# Designing a minibinder against the helical face of EthR

The surface covered by the binder was a largely helical face of EthR, an HTH-type transcriptional regulator from Hyphomicrobiales. It combined leucine, threonine, alanine and phenylalanine side chains with glutamates, arginines and histidines. A 77-residue minibinder met this mixed surface with β-strands and their connecting loops.

Target sequence: MNKPIGKTDASQKTPVNQPKTARGEATRNAILGAAERVIGAKGYSDASIGHITSEAGVAQGTFYIYFKTKEEVFSELVLEMGRLVRHTISEATQGIENRLEAEKAGLRAFLEFVKAHPDLYRIVQEALFVDPDAYREYYGAFADGYRTGLTEAEAAGQISIGDPDTRAWALMGIARALGEQLVVFNSETPISELVASAYDLIENGIKP

Starting binder sequence: MIIEVKMKDGETKRYKVKIGGKEYELSIWVLRNKVVVFLRRDNLVVAFASKEVEGNRARLKFEEEGEEVEIELEPID

Predicted complex (target, then binder):
Amino acid sequence: MNKPIGKTDASQKTPVNQPKTARGEATRNAILGAAERVIGAKGYSDASIGHITSEAGVAQGTFYIYFKTKEEVFSELVLEMGRLVRHTISEATQGIENRLEAEKAGLRAFLEFVKAHPDLYRIVQEALFVDPDAYREYYGAFADGYRTGLTEAEAAGQISIGDPDTRAWALMGIARALGEQLVVFNSETPISELVASAYDLIENGIKP
Amino acid sequence: MIIEVKMKDGETKRYKVKIGGKEYELSIWVLRNKVVVFLRRDNLVVAFASKEVEGNRARLKFEEEGEEVEIELEPID
């Protein structure tokens, strides 16, 4: 039989099959959760497939049923972070018509999420070096969201006229830096205070 | 208060709840191995919890109006 893959090391020559059952989905999710913890703790280079499968409580062969490589798992985690954060912000800002209030709610939701999932935050930052295309896609998608919201708010007269691209990247930069302060520098400042201080700066500047 | 919920991956469920005599909207959202819970009042999030699902289960706690609220997810399909 000229059968590539499906019998022993299915990941080597064909795409890994997506699970079609609840048990298969649970196993794949366990591997992803284990990879998040292991890569988040050790870094990409020091994390092995063996570490991941041991953490997940599965045999090493089980890994290859769902993923071809460690790189594929890493890229999936970056994509998952993007989906999770964007949906979380969307839910948190639903129904808020004032742009500045929506921005504050979105920043709060982002910071709450990264504080709850610090390993995913670390993984996205590592993507700059491990998977630059995924890194660019992650931050590009956030910038697009900010740009869209700022353009709409300007058209509605809620904010001053300005360059939406530069404003989008500046606001994203503030969010990223505060996330880093919480996750990497272990700030204990309440998130509500971080948001209030950030938006005081944004709205009022630092002039006396 | 304990709220037991059965969720599917990718699903969002919303509930009206009373805590300390005030009305809130509770939003619960699951994607893969993460659960996110919002408590909203007047369209503003007033409480947030999120964690990784363990063994198809998750338990999240927060406090609002001096009351402890606990969300317990049944095994996720």

All structures and binding effects described here came from computation, not from measurement. Each variant was made from the best design so far, called the incumbent, and ranked against it.

## The aromatic contacts around target Thr88

F48Y diminished predicted binding. On binder strand 5, Phe48 had rested against target Thr88, Glu112 and Phe113, whereas tyrosine kept only the contact with Glu112. The added hydroxyl may have been hard to accommodate on this partly nonpolar patch. The starting design remained the incumbent.

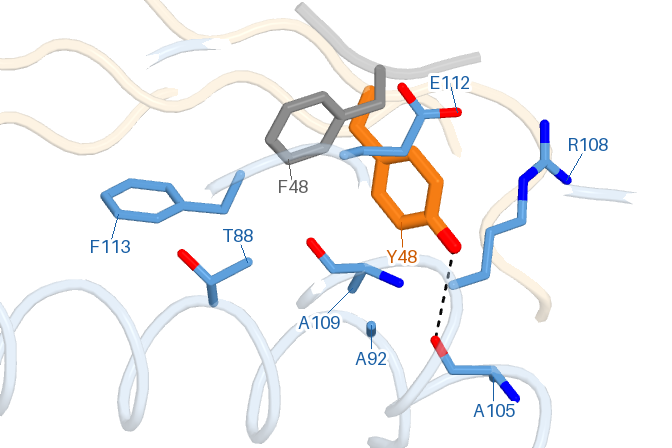
F48Y is shown with the old side chain in gray, the new one in orange, and target residues, including Thr88, Glu112 and Phe113, in blue. Dashes in these pictures mark polar contacts in a single prediction; the text counts only contacts that most of the models share.

The binder bearing W29F and R32Y was predicted to outperform the incumbent by a wide margin. On strand 3, Trp29 had touched target Leu84, His87 and Thr88, while the smaller Phe29 touched His87, Thr88 and Glu91. In the following loop, Arg32 had contacted target Asn29 and Leu32 and formed a salt bridge with Glu80. Tyr32 instead lay against target Glu80, Arg83 and Leu84, with a hydrogen bond to Arg83.

Binder Lys34 took over the pairing with target Glu80, and binder Glu52 no longer sat near the like charge of target Glu36. Better ring placement and charge pairing may both have helped, but neither substitution could be credited alone. Both were carried forward.

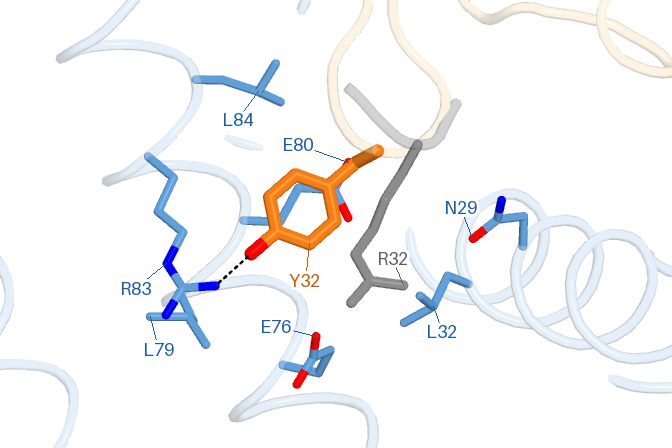
R32Y is shown beside target Asn29, Leu32, Glu80, Arg83 and Leu84.

Y32V probably made no real difference to modelled affinity, and Tyr32 stayed. Valine gave up target Arg83 and Leu84 but still touched Glu80. Its backbone hydrogen-bonded to target Asn29, which binder Asn33 also engaged. These contacts may have compensated, suggesting that the loop did not depend on an aromatic ring.

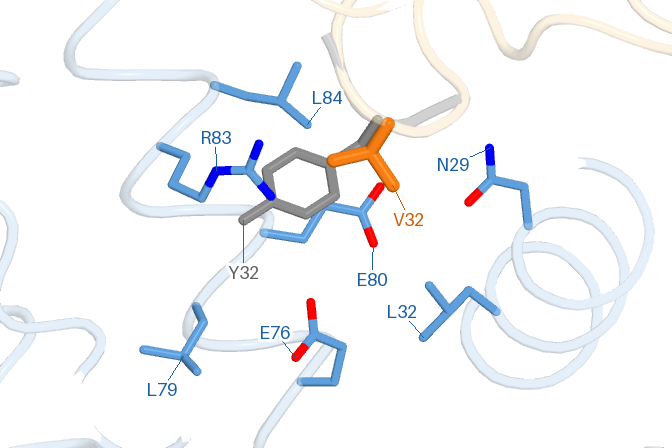
Y32V is shown with target Asn29, Glu80, Arg83 and Leu84.

## Strands 4 and 5

For predicted binding, the combination of F38Y and F48H was severely detrimental. Binder Phe38, on strand 4, had covered target Thr88, Glu91 and Ala92, while binder Phe48 had met target Glu112 and Phe113. The variant could not be placed reliably on the target, so its contacts were unknown. Making two packing residues more polar at once was a plausible cause, and the pair was dropped.

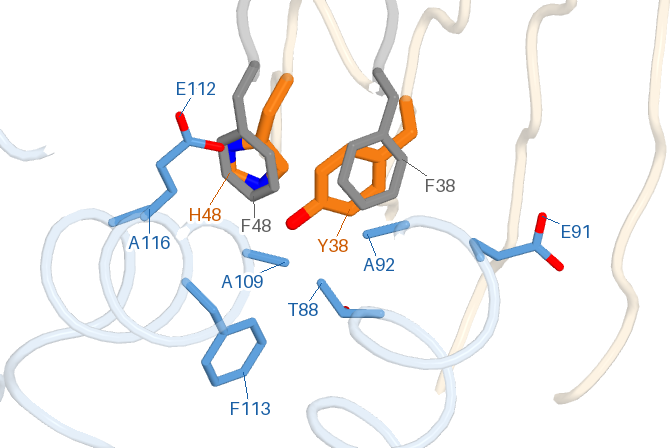
F38Y and F48H are shown with target Thr88, Glu91, Ala92, Glu112 and Phe113.

For R40K with F48L, computed binding held steady. On strand 4, Arg40 had hydrogen-bonded to the backbone of target Gln94, whereas lysine turned to target Glu91, making a salt bridge and a hydrogen bond to its backbone. Binder Leu48 kept target Glu112 but exchanged Phe113 for Ala109. The substitutions could have been individually neutral or could have offset each other, and neither was retained.

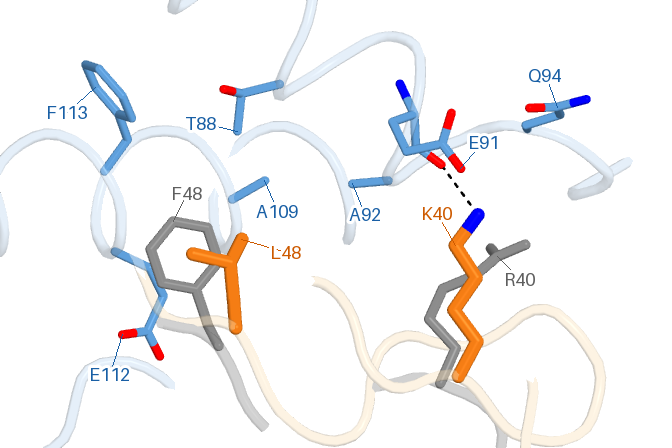
R40K and F48L are shown with target Glu91, Gln94, Ala109, Glu112 and Phe113.

## The margins of the interface

N33D sharply diminished predicted binding and was discarded. Binder loop residue Asn33 had only grazed the target. Aspartate touched target Gly33 and brought a negative charge close to Glu36. Binder Tyr32 also lost target Arg83, and binder Lys34 lost its salt bridge to target Glu80. Repulsion from this acidic patch probably disturbed the loop.

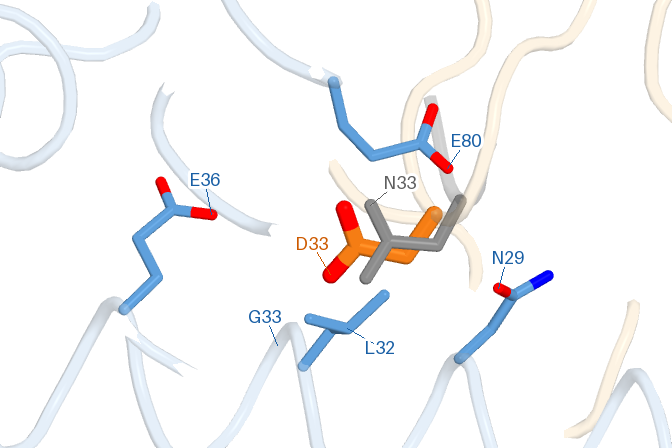
N33D is shown near target Gly33, Glu36 and Glu80.

The binder bearing L44E outperformed the incumbent in the predictions and replaced it. Neither leucine nor glutamate at this strand 5 position made a lasting target contact. Nearby, binder Arg40, Asn43 and Val45 gained contacts with target Ala92, Glu101 and Arg108, respectively, although binder Phe38 lost target Thr88. The benefit may therefore have been indirect, arising through the neighbors.

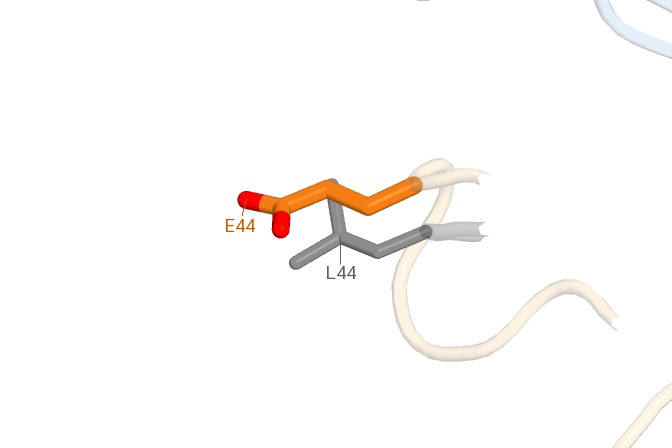
L44E is shown with no target residue close enough to be drawn.

## The strands facing target His87 and Glu91

F29Y probably cost affinity, according to the model. The strand 3 ring still touched target His87, Thr88 and Glu91, and tyrosine added hydrogen bonds to the side chain and backbone of Thr88. A hydroxyl must give up water to enter an interface, and the new bonds may not have repaid that cost. Phe29 was kept.

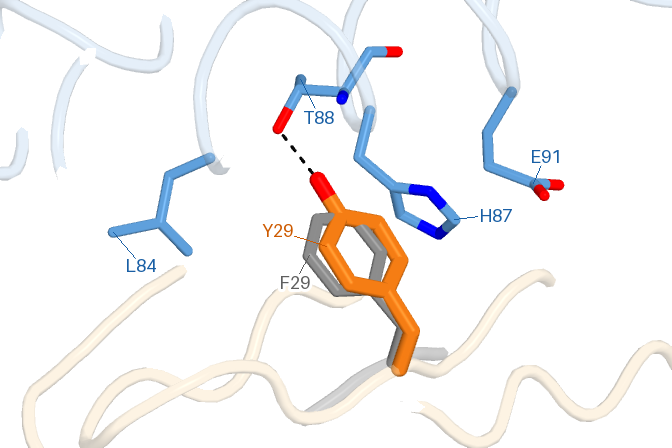
F29Y is shown against target Leu84, His87, Thr88 and Glu91.

For modelled binding, E11F was detrimental, and it was not retained. Neither side chain at this strand 2 position held a steady target contact. Elsewhere, binder Tyr32 and Lys34 lost their links to target Arg83 and Glu80, respectively, and binder Glu52 approached target Glu36. The contacts did not reveal how position 11 produced those changes.

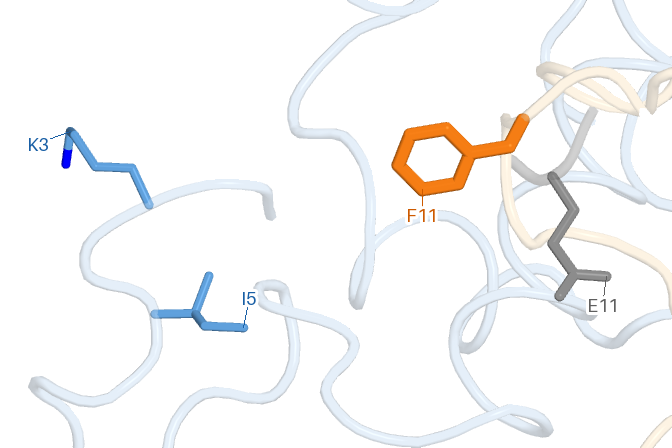
E11F is shown with target Lys3 and Ile5.

For R14K with F48L, predicted binding was lower. On strand 2, lysine preserved the arginine's salt bridge to target Glu91 and added a hydrogen bond to Gln94, but binder Thr12 lost target His87 and Glu91. Binder Leu48 touched target Ala109 and Glu112, giving up Thr88 and Phe113. Either set of losses could have mattered, and the incumbent stood.

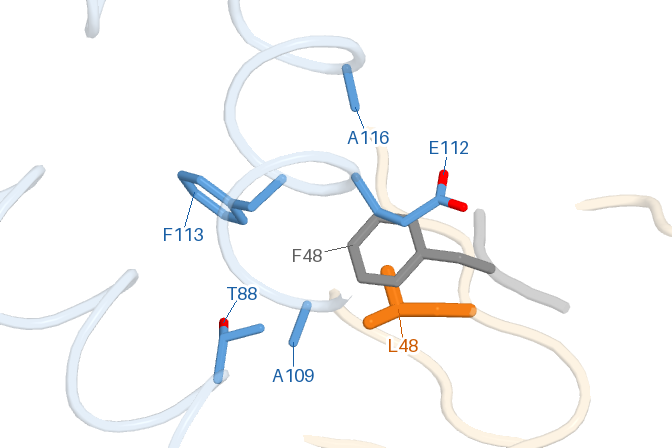
F48L is shown with target Thr88, Ala109, Glu112 and Phe113.

F38I enhanced predicted binding and was carried forward. In the incumbent, binder Phe38 had touched only target Glu91 and Ala92, and isoleucine reached Thr88 as well. Binder Ser27 gained a hydrogen bond to target Glu91 and binder Val45 settled against target Ala92, though binder Lys34 lost its bridge to target Glu80. The compact, branched side chain perhaps let the sheet fit the helix more closely.

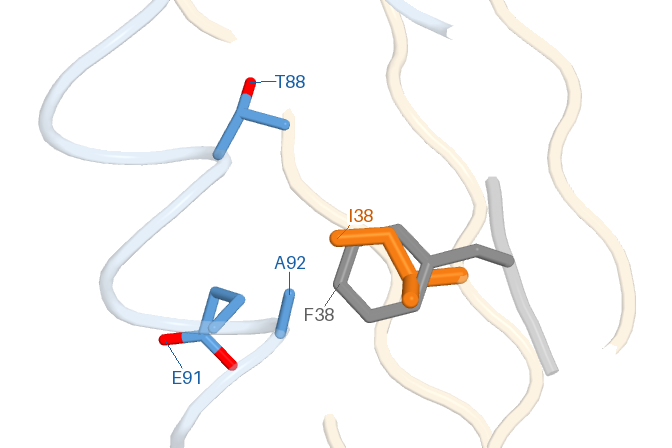
F38I is shown against target Thr88, Glu91 and Ala92.

## Around target Phe113 and His117

The binder bearing F48Y, now in the Ile38 background, was predicted to underperform the incumbent. This time tyrosine kept the phenylalanine's contacts with target Thr88, Glu112 and Phe113, but binder Val36 lost its own contact with Phe113. The hydroxyl again seemed poorly suited to the patch, and Phe48 stayed.

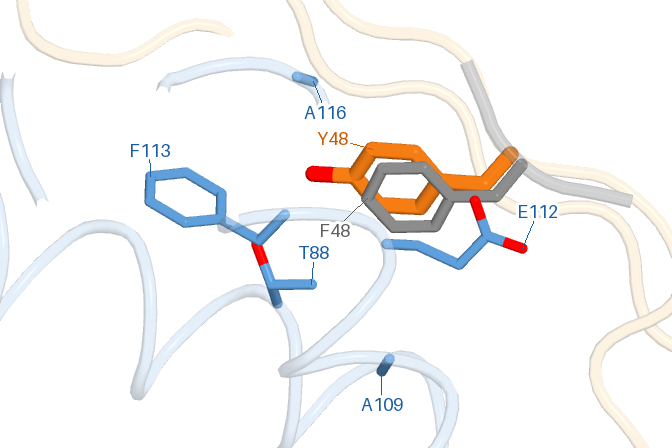
F48Y is shown among target Thr88, Ala109, Glu112, Phe113 and Ala116.

K34I with E52M probably brought a loss in computed affinity. On strand 4, Lys34 had paired with target Glu36 and lain along Leu84, His117 and Leu120, of which isoleucine kept only Leu84 and His117. On strand 5, Met52 touched target Gly33 in place of the glutamate's salt bridge to Arg37. Nonpolar contact apparently did not replace the charge pairs, although the two effects could not be separated. Neither substitution was kept.

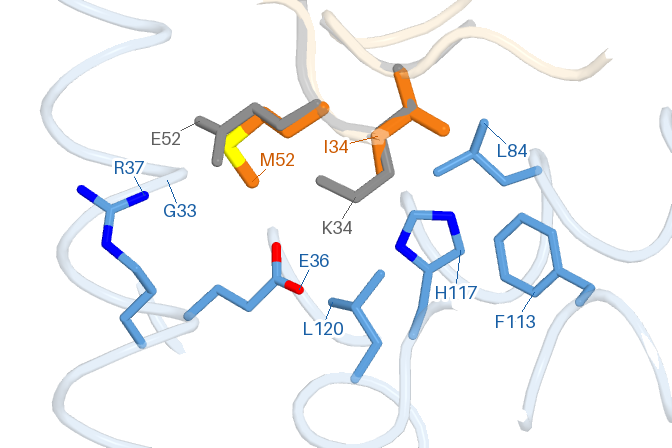
K34I and E52M are shown with target Gly33, Glu36, Arg37, Leu84, His117 and Leu120.

## Strand 7 and the loop beside target Glu80

For predicted binding, E72D was neutral, and the incumbent stood. Neither acid at this strand 7 position engaged the target steadily, so shortening the side chain plausibly mattered little. Binder Lys34 regained its salt bridge to target Glu80 without evident benefit.

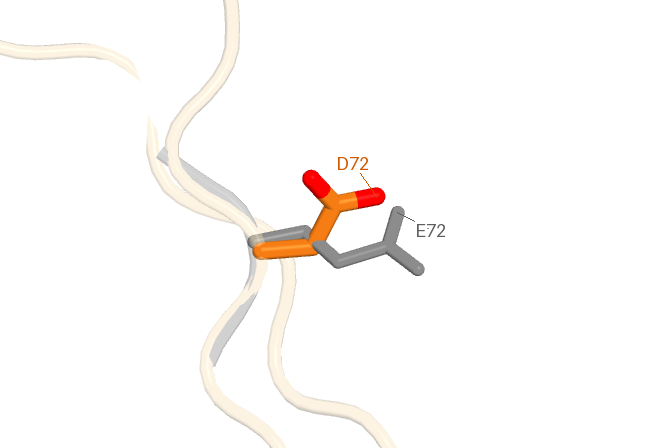
E72D is shown with no target residue near enough to appear.

For Y32H, modelled binding was steady. Histidine retained the packing against target Glu80, Arg83 and Leu84 but lacked the hydrogen bond to Arg83. Together with the valine variant, this suggested that the bond was dispensable. Tyr32 remained in place.

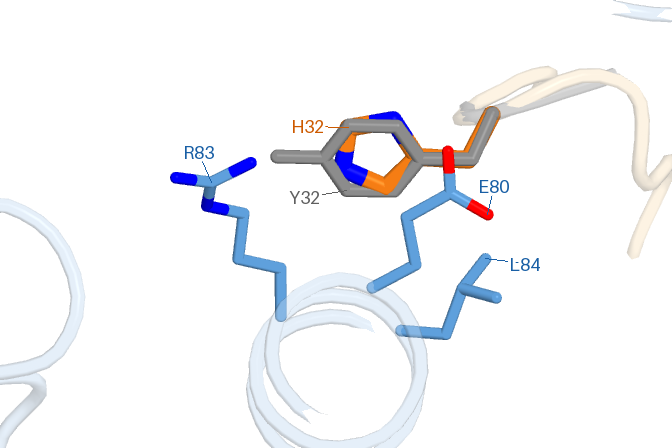
Y32H is shown beside target Glu80, Arg83 and Leu84.

## The sheet over target Thr88 and Glu112

F48N greatly diminished predicted binding and was rejected. Asparagine hydrogen-bonded to target Glu112 but surrendered the ring's packing against Thr88, Glu112 and Phe113. Binder Tyr32 also moved from target Arg83 to target Leu32. A small polar side chain probably left too much of the nonpolar patch uncovered.

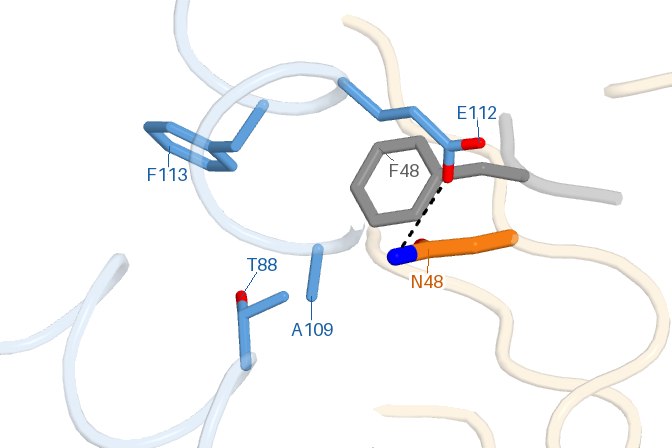
F48N is shown with target Thr88, Ala109, Glu112 and Phe113.

The binder bearing R14S and F29T underperformed the incumbent in the model and was set aside. Ser14 lost the salt bridge to target Glu91. Thr29 touched and hydrogen-bonded to target His87 but no longer reached Thr88 or Glu91. Both side chains seemed too short to preserve the old contacts, though their shares of the loss were unresolved.

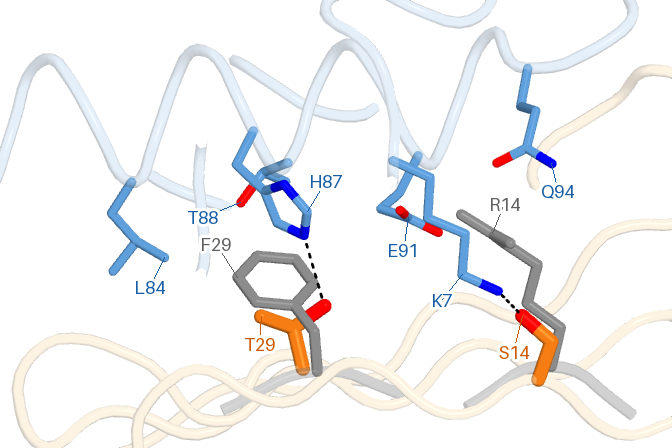
R14S and F29T are shown with target His87, Thr88, Glu91 and Gln94.

F48K probably caused a large loss in predicted affinity and was not kept. Lysine formed a salt bridge with target Glu112 but abandoned Thr88 and Phe113. The binder shifted on the target, its Val36 losing target Phe113 and its Tyr32 losing target Arg83. A complementary charge was apparently no substitute for nonpolar packing here.

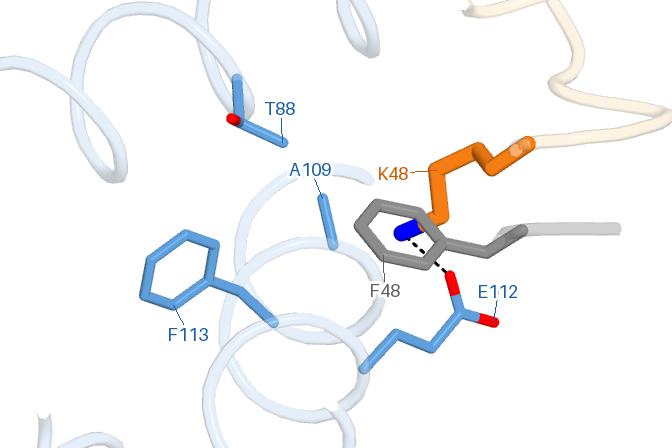
F48K is shown beside target Thr88, Ala109, Glu112 and Phe113.

## The interface as a whole

The best design overall carried W29F, R32Y, F38I and L44E. It ranked far above the start, and its interface was predicted with confidence.

Final binder sequence: MIIEVKMKDGETKRYKVKIGGKEYELSIFVLYNKVVVILRRDNEVVAFASKEVEGNRARLKFEEEGEEVEIELEPID

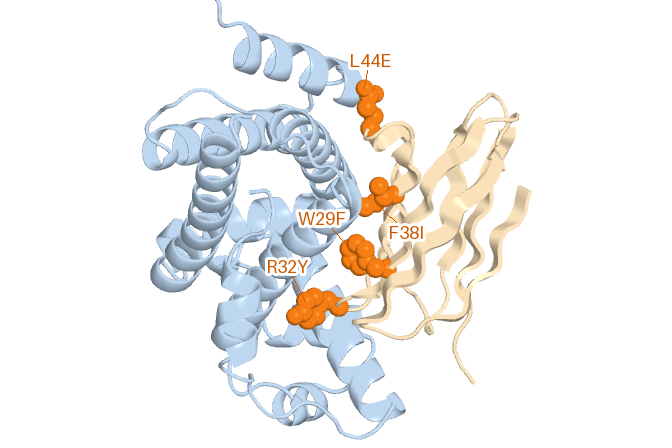
The whole final complex is shown with the target in pale blue, the binder in pale orange, and the side chains that differ from the start as orange spheres.

The predictions favored a nonpolar center on the binder's sheet: Phe29 over target His87, Thr88 and Glu91, Ile38 over target Thr88, Glu91 and Ala92, and Phe48 against target Thr88, Glu112 and Phe113. Around it, they favored keeping the salt bridges from binder Arg14, Lys34 and Glu52 to target Glu91, Glu36 and Arg37, respectively, although these positions were changed only in paired substitutions. Binder position 32 accepted tyrosine, histidine or valine about equally, and position 44 did better with glutamate than with leucine despite having no steady contact.

The predictions disfavored a hydroxyl on the ring at binder position 29 or 48, a small polar or charged residue at 48, phenylalanine at 11, and a negative charge at 33 beside target Glu36. At the center of this interface, they preferred well-fitted nonpolar side chains even when a polar replacement offered a new hydrogen bond or salt bridge.